A binder for this site on a fructokinase from Bermanella has to cover a surface of strands and loops where nonpolar side chains lie among hydroxyls, amides and backbone groups. The chemical problem is to shield the former from water without stranding the latter with no hydrogen-bond partner. All structures and binding effects described here come from computation, and none has been measured.

The target sequence, which may be a single domain of the protein, is: MQEQANYNEKRQFVRKTLYTQVTLFEQNSMTCLGLMADYSEGGLMLSSYQPLEIEKEYDVLMMDLPNNIGRKRIGHIKIKSVWCKQISNTQYGVGFMLISSDKSAQSMFASYDAEYYALLKKHPNESTDKFT

The starting design, a 64-residue minibinder, is: MSREEKEILSMAAMEFLSKDIDLSRESFRELFGYVNELNRSEESTLREAAEELKRFAEEIKRRQ

Folding the sequences together gives this model.
């Protein structure tokens, strides 16, 4: 959200995979929206079970359980849907712009970054050198 | 249920997921589809919903 991903197309945001299951819930209803499939500096993609309206803002709880220790984390984010595409009979991909995040969510994203870059060192992706 | 109670139920479902890292995406969808139904119920207590969730989660795991 704060990243100015706009002054060079070669600076496009990098989609990062997750090694922890992260589930998103609408804050008011606690309706599960789905699983975070990937994320980037200014957004995220969700694997959802139904289509979501485009250009709608959501107040969302992110919940995860890191594998080794049953330490639950909850972060609060505000996101805005940008696109929605059906990707299977039962699954929709929904792209979101990240509007804001609380301290807990920022900490969670930082830990996901640490995991992603640690694994990237072990298994560098040649296509990533395309600035993506 | 209150928002806080719904949050507790959703966390309980996350605990079931964490115990089975091979749980399929289909089973995940079934589990949280059911959580969404339980969270819509105005007449269930948290205890009743948690018991139903446990039974449902055990059934999902048995079918895998």
């Amino acid at each position: 959200m704060q990243e100015q991903a706009n002054y060079n197309e070669k600076r496009q945001f990098v989609r990062k995979t997750l090694y922890t299951q992260v589930t998103l819930f609408e804050q008011n209803s606690m309706t599960c929206l789905g699983l975070m499939a990937d994320y980037s500096e200014g957004g995220l993609m969700l694997s959802s079970y139904q289509p979501l309206e485009i250009e709608k803002e959501y107040d969302v709880l992110m919940m995860d359980l890191p594998n080794n220790i049953g330490r639950k984390r909850i972060g609060h984010i505000k996101i805005k849907s940008v696109w929605c595409k059906q990707i299977s009979n039962t699954q929709y991909g929904v792209g979101f712009m990240l509007i804001s995040s609380d301290k807990s969510a920022q900490s969670m994203f930082a830990s996901y970054d640490a995991e992603y870059y640690a694994l990237l060192k072990k298994h560098p992706n040649e296509s990533t050198d395309k600035f993506t | 249920m209150s928002r806080e109670e719904k949050e507790i139920l959703s966390m309980a479902a996350m605990e079931f997921l964490s115990k089975d890292i091979d749980l399929s995406r289909e089973s995940f969808r079934e589990l949280f589809g059911y959580v969404n139904e339980l969270n819509r119920s105005e007449e269930s207590t948290l205890r009743e919903a948690a018991e139903e969730l446990k039974r449902f989660a055990e059934e999902i795991k048995r079918r895998q």

The binder meets the site with two helices. Helix 1 lies against target residues that include Phe25, Met30, Met63 and Leu65, while helix 2 crosses the target's Cys32, Leu35 and Tyr49. Every mutation is in the binder, and each variant is made from, and compared with, the best design so far.

The first variant changes asparagine 36 to aspartate. This helix 2 asparagine rests against the target's Thr31 and Cys32 and hydrogen-bonds to the Cys32 backbone. The mutation is predicted to impair binding, and no reliable pose emerges. Aspartate has nearly the same shape but is charged and cannot donate a hydrogen bond, so the site may need a neutral donor.

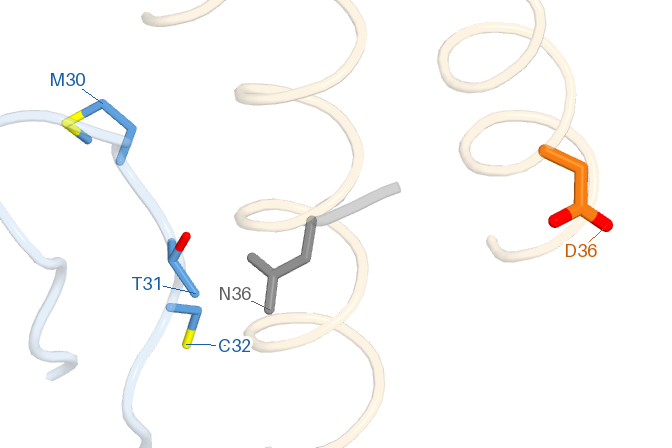
Asparagine 36 to aspartate is overlaid on the earlier pose, with the old side chain in gray, the new one in orange and target Met30, Thr31 and Cys32 in blue. Only one of the repeated predictions is pictured each time, with dashes for its possible hydrogen bonds; some don't hold up in repeat predictions, and the text doesn't count them.

On helix 1, a variant combines glutamate 7 to lysine with serine 10 to glutamate. Glu7 contacts the target's Met30, Met63 and Ile74, and Ser10 sits against target Phe25. Predicted affinity falls, and the binder's placement becomes uncertain. Either the charge reversal or a larger, charged group beside the aromatic ring could be responsible.

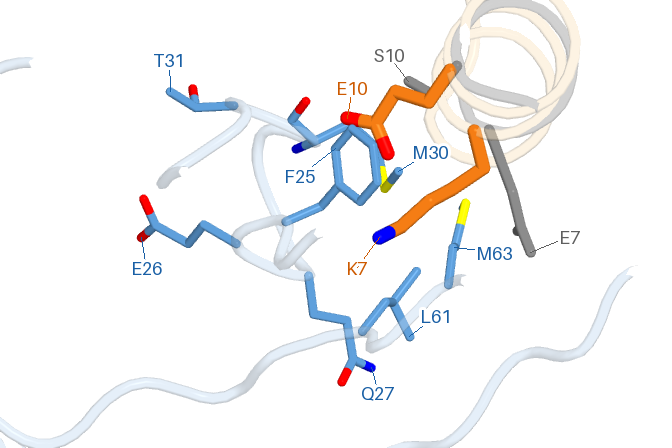
Glutamate 7 to lysine and serine 10 to glutamate are overlaid on the earlier pose near target Phe25, Met30 and Met63.

Serine 10 to glycine is next paired with phenylalanine 32 to proline. Both original residues touch target Phe25, and Phe32, on helix 2, also reaches target Cys32. The pair is predicted to be deleterious and yields no dependable complex. Both replacements tend to destabilize helices, and an aromatic contact is removed as well, so several causes are plausible.

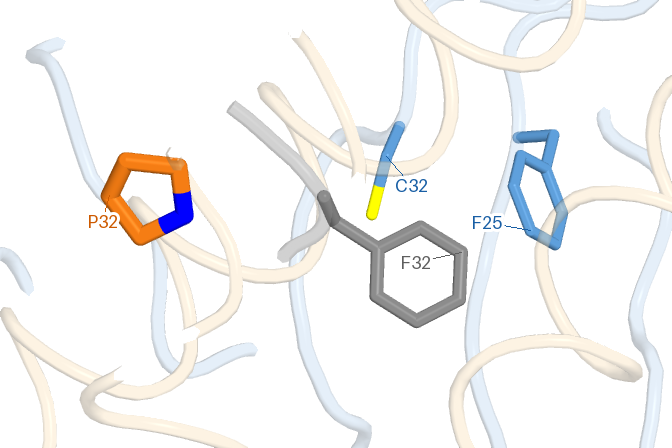
Phenylalanine 32 to proline is overlaid on the earlier pose beside target Phe25 and Cys32.

Another variant changes methionine 14 to asparagine and phenylalanine 32 to valine. Met14 extends from helix 1 across the target's Thr23, Met63, Asp64 and Leu65, while Phe32 covers target Phe25 and Cys32. The modelled interface deteriorates, leaving no trustworthy pose. Shortening both large side chains probably sacrifices nonpolar burial, although their shares cannot be separated.

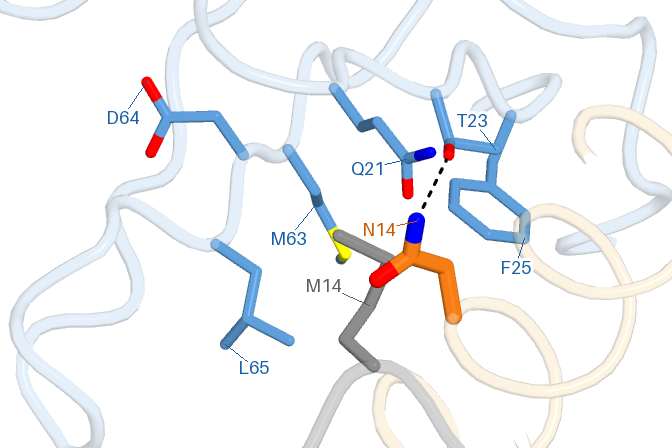
Methionine 14 to asparagine is shown among target Thr23, Phe25, Met63, Asp64 and Leu65.

Serine 10 to proline alters only the small residue facing target Phe25. This mutation is predicted to be damaging, and the new contacts cannot be assigned. Proline lacks a backbone amide hydrogen and may distort helix 1 where it crosses the site. The starting design remains the best design so far.

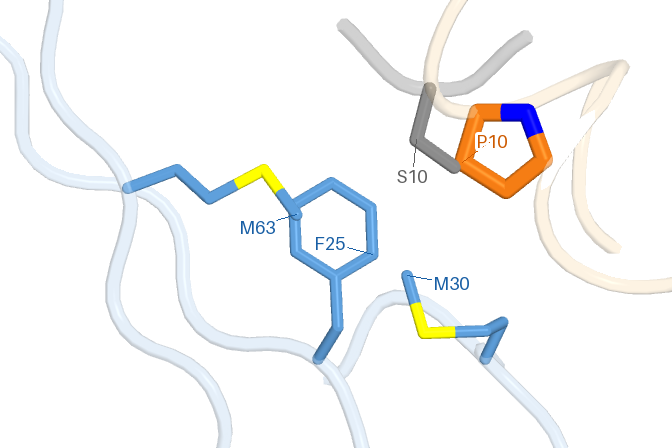
Serine 10 to proline is shown with target Phe25, Met30 and Met63.

The next variant carries arginine 3 to tyrosine and arginine 29 to leucine. Arg3, on helix 1, only grazes the target's Gln27, Asn28, Met30 and Leu61. Arg29, on helix 2, contacts target Tyr49 and Thr90 and hydrogen-bonds to the Thr90 backbone. Predicted affinity rises, and both mutations are carried forward.

Tyr3 lies along the target's Gln27, Asn28 and Met30 and hydrogen-bonds to the Gln27 backbone, while Leu29 settles among target Gly34, Leu35, Ser47, Ser48, Tyr49 and Gln91. Elsewhere, binder Met14 gains target Phe25, but binder Glu7, Met11 and Glu15 lose their packing against target Met63, Ile74 and Lys72, respectively. The closer fit of the uncharged replacements probably outweighs these losses, though neither can be credited alone.

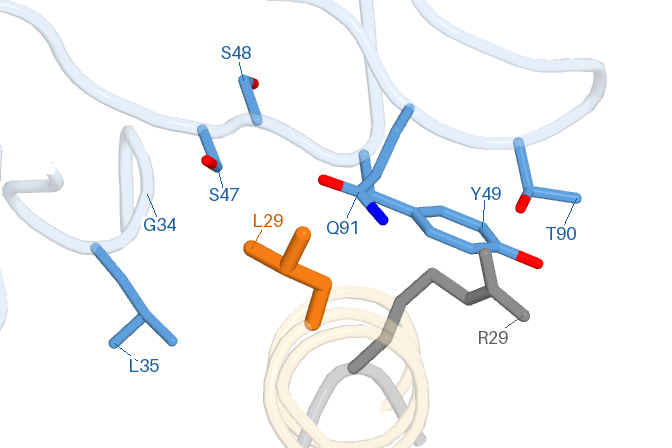
Arginine 29 to leucine is shown among target Leu35, Ser47, Tyr49, Thr90 and Gln91.

Glycine 33 to alanine adds a methyl group to helix 2 at a point of marginal contact with target Tyr49. The mutation is predicted to be beneficial and is retained. Ala33 now rests against that tyrosine, and the gain may reflect both this nonpolar contact and alanine's stronger preference for helices.

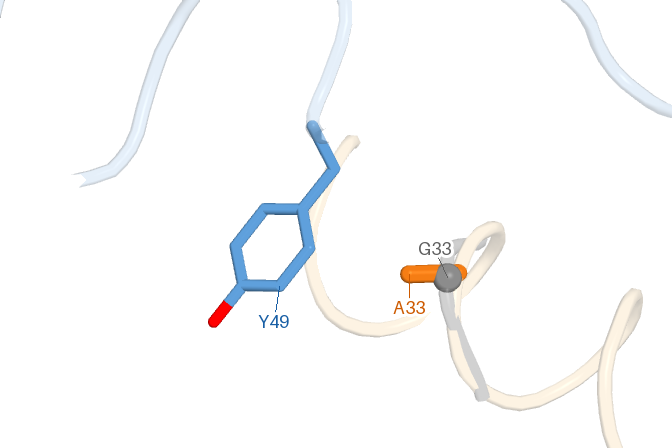
Glycine 33 to alanine is shown beside target Tyr49.

In this new background, asparagine 36 to aspartate again replaces the amide that touches target Thr31 and bonds to the target's Cys32 backbone. Predicted affinity falls sharply, with no reliable pose. The contacts gained elsewhere apparently cannot compensate for a carboxylate here.

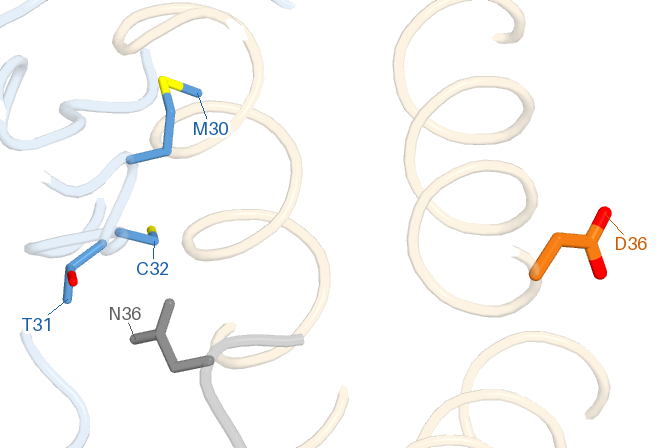
Asparagine 36 to aspartate is overlaid on the earlier pose near target Met30, Thr31 and Cys32.

Phenylalanine 28 to glutamine replaces a helix 2 ring that contacts the target's Gln21 and Leu35. The modelled interface improves, making this the best design so far. Gln28 keeps the Leu35 contact but not the one with Gln21, and binder Phe32 now also reaches target Leu35. A slimmer, flexible side chain may allow the neighbouring Phe32 to seat more closely.

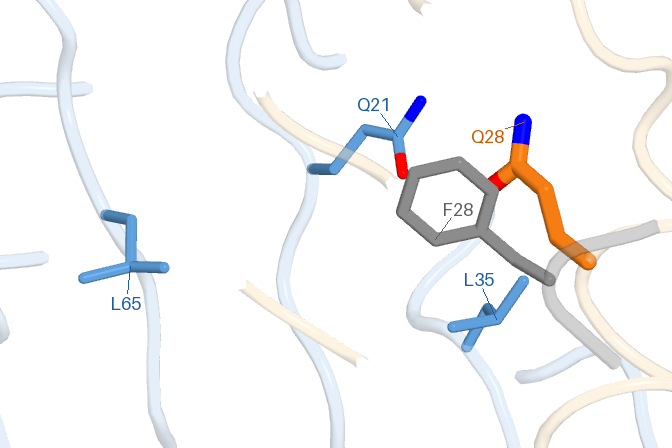
Phenylalanine 28 to glutamine is shown with target Gln21, Leu35 and Leu65.

With Gln28 in the binder, asparagine 36 to aspartate is applied to a residue that still contacts target Thr31 and Cys32. It is predicted to be strongly deleterious, and the complex is poorly defined. This again suggests a dependence on the amide's hydrogen bond to the target backbone.

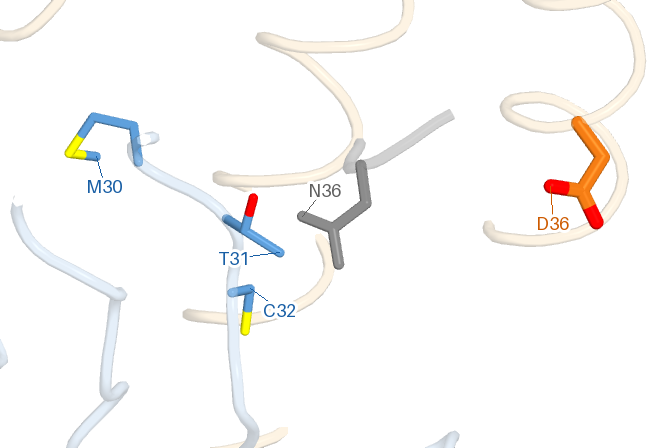
Target Met30, Thr31 and Cys32 are drawn with asparagine 36 to aspartate, overlaid on the earlier pose.

A further variant joins methionine 11 to valine with asparagine 36 to aspartate. Met11, on helix 1, contacts the target's Leu65 and Lys72, and Asn36 holds its bond to target Cys32. The modelled interface deteriorates markedly, and no dependable placement is found. The aspartate alone has a comparable effect, so little can be inferred about the valine.

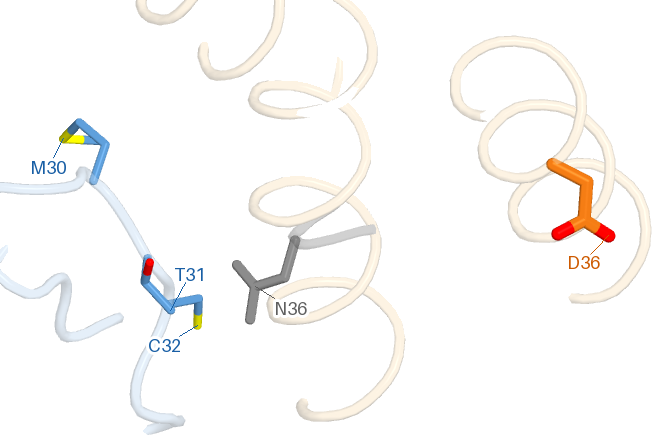
This variant's asparagine 36 to aspartate is overlaid on the earlier pose beside target Met30, Thr31 and Cys32.

Lysine 6 to serine is next paired with leucine 29 to asparagine. Lys6, on helix 1, rests on target Met30, while Leu29 sits among the target's Leu35, Ser47, Ser48 and Gln91. Predicted affinity falls steeply, and the pose becomes uncertain. A polar amide is probably a poor substitute for the enclosed leucine, although shortening the lysine may also uncover Met30.

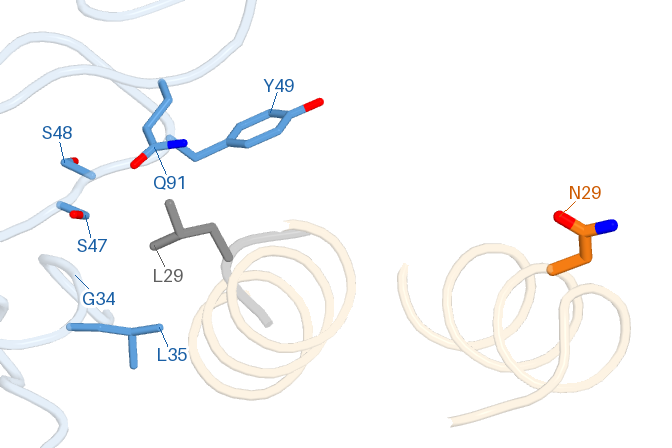
Leucine 29 to asparagine is overlaid on the earlier pose among target Leu35, Ser47, Ser48 and Gln91.

On helix 2, arginine 25 to isoleucine is combined with asparagine 39 to tryptophan. Arg25 lies against target Ser47 and hydrogen-bonds to it, whereas Asn39 scarcely reaches target Met30. Together the mutations are predicted to impair binding severely. Ile25 makes only glancing contact with the target's Ser47 and Gln91. Trp39 rests on target Thr31, which loses its contact with binder Asn36. The lost hydrogen bond, crowding by the indole, or both may be responsible.

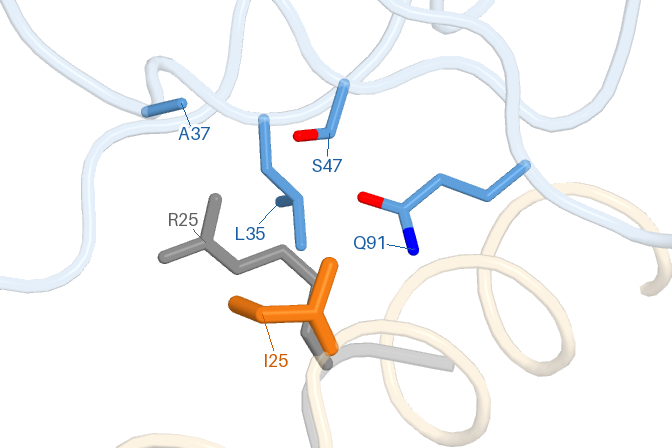
Arginine 25 to isoleucine is shown with target Leu35, Ala37, Ser47 and Gln91.

Another helix 2 variant changes leucine 29 to valine and asparagine 39 to serine. Leu29 contacts target Leu35, Ser47, Ser48 and Gln91, and Asn39 lies at the fringe near target Met30. The combination is predicted to be highly damaging and gives no reliable complex. Valine is shorter than leucine and less suited to helices, so it may fail to fill the same space, though an effect of the serine cannot be excluded.

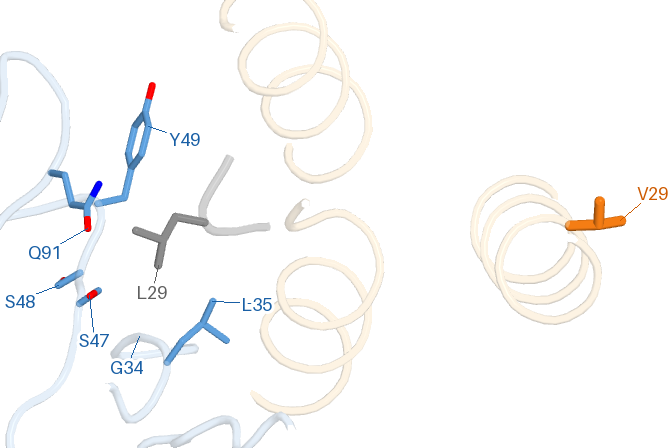
Leucine 29 to valine is overlaid on the earlier pose near target Leu35, Ser47, Tyr49 and Gln91.

Tyrosine 3 to arginine, which restores the starting residue, comes with glutamine 28 to arginine. Tyr3 covers the target's Gln27, Asn28 and Met30 and bonds to the Gln27 backbone, while Gln28 touches target Leu35. The modelled interface deteriorates substantially. Arg3 keeps the backbone bond but packs only against Met30. Arg28 exchanges the Leu35 contact for a hydrogen bond to target Gln21, and binder Glu26 gains target Gln91. These additions apparently do not repay the lost packing or the cost of bringing two charges to the interface.

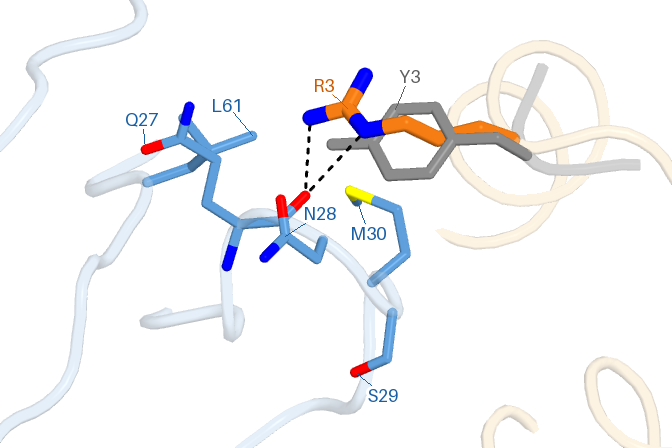
Tyrosine 3 to arginine is shown beside target Gln27, Asn28, Ser29 and Met30.

On helix 1, methionine 11 to valine is now combined with leucine 17 to isoleucine. Met11 contacts target Leu65 and Lys72, and Leu17 only brushes target Gln21. The pair is predicted to be advantageous, and both mutations are kept. Val11 just grazes the target's Met63 and Lys72, Ile17 remains marginal, and binder Met14 regains contact with target Leu65. The smaller valine may leave room for Met14, but the mutated residues' own contacts do not explain the gain.

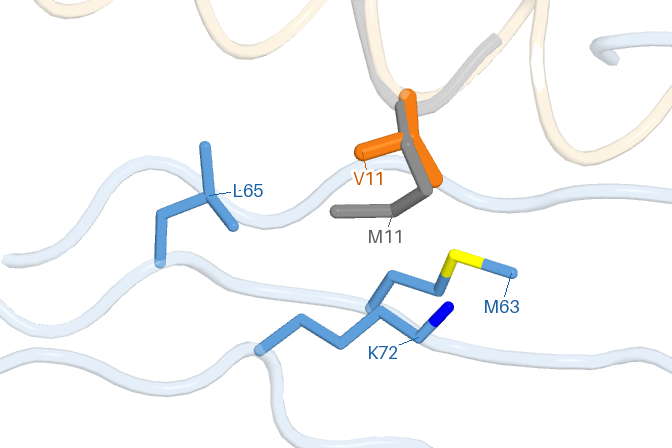
Methionine 11 to valine is shown with target Met63, Leu65 and Lys72.

The next variant carries glutamate 26 to aspartate and asparagine 36 to aspartate. Both original helix 2 residues make hydrogen bonds, Glu26 to target Ser88 and Asn36 to the target's Cys32 backbone. Predicted affinity falls greatly, and the binder cannot be placed with confidence. The shorter acid might not reach Ser88, but Asp36 could account for the whole loss.

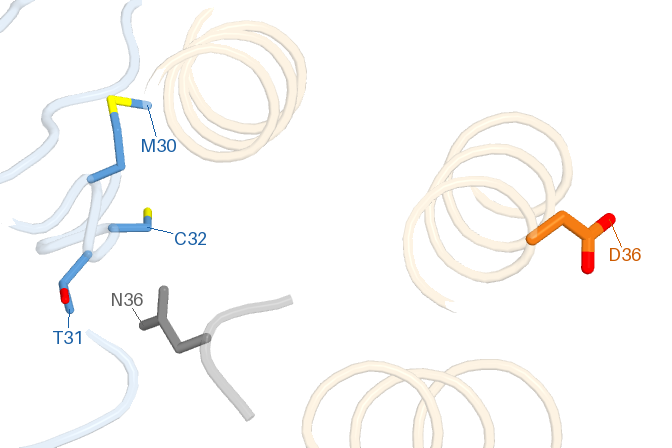
Asparagine 36 to aspartate from this variant is overlaid on the earlier pose with target Met30, Thr31 and Cys32.

Serine 18 to glutamine is also paired with asparagine 36 to aspartate. Ser18, on helix 1, hardly reaches target Leu65, while Asn36 sits against target Thr31 and Cys32. This variant is predicted to be strongly deleterious, and its contacts are unresolved. Any effect of the glutamine is probably masked by the aspartate.

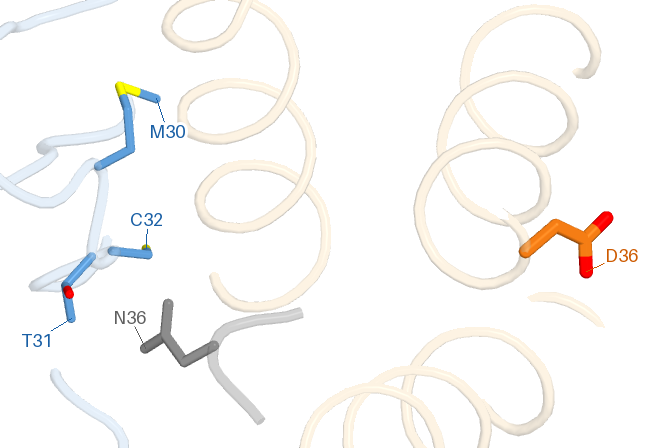
Target Met30, Thr31 and Cys32 are shown around asparagine 36 to aspartate, overlaid on the earlier pose.

Asparagine 36 to aspartate is then made alone in the design containing Val11 and Ile17, where the amide still bonds to the target's Cys32 backbone. It is predicted to impair binding severely, with no trustworthy pose. The loss in every background tested points to a local need for the neutral amide.

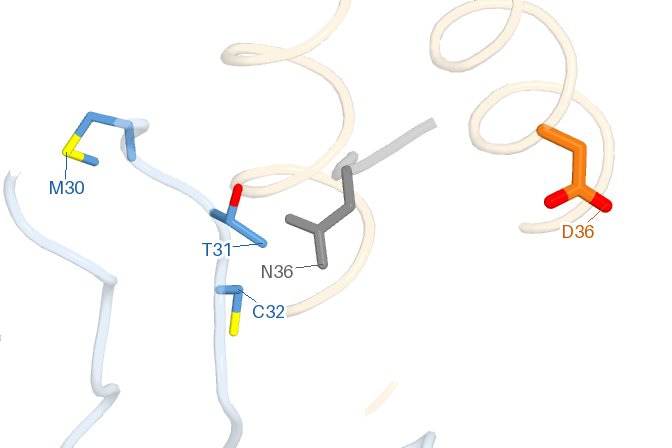
The single mutation asparagine 36 to aspartate is overlaid on the earlier pose beside target Met30, Thr31 and Cys32.

The best design overall carries arginine 3 to tyrosine, methionine 11 to valine, leucine 17 to isoleucine, phenylalanine 28 to glutamine, arginine 29 to leucine and glycine 33 to alanine. Its interface is modelled with confidence and is predicted to be far better than that of the starting design.

Its sequence is: MSYEEKEILSVAAMEFISKDIDLSRESQLELFAYVNELNRSEESTLREAAEELKRFAEEIKRRQ

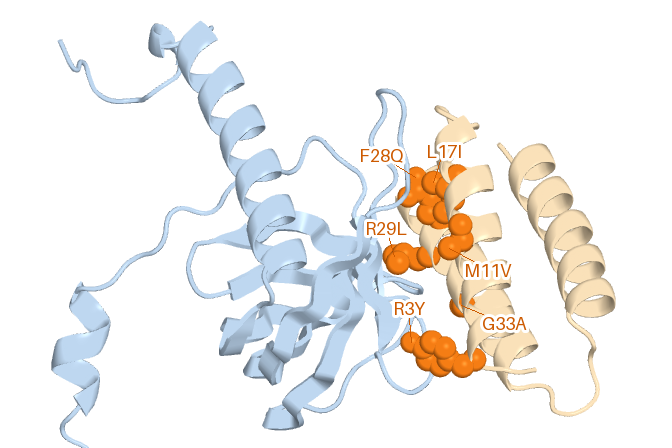
The whole final complex is shown with the target in pale blue, the binder in pale orange and the side chains that differ from the start as orange spheres.

Against this target, the predictions favor two intact helices with a nonpolar centre. Binder Met14 and Phe32 share the target's Thr23 and Phe25, binder Leu29 fills the space by target Leu35 and Tyr49, and binder Ala33 adds a methyl group against that tyrosine. Around them, the favored binder has a small serine at position 10, glutamine rather than phenylalanine at 28, and a tyrosine at 3 along the target's Gln27 loop. The clearest polar preference is for asparagine at 36, bonded to the target's Cys32 backbone. Binder Arg25 and Glu26 add hydrogen bonds to target Ser47 and Ser88, although neither is tested alone.

The predictions disfavor aspartate at binder position 36 most consistently, and also proline at 10. With less certainty, because the mutations come in pairs, they argue against shrinking 14 and 32, placing a polar or shorter residue at 29, reversing the charge at 7, adding bulk at 39, and using arginine at 3 or 28.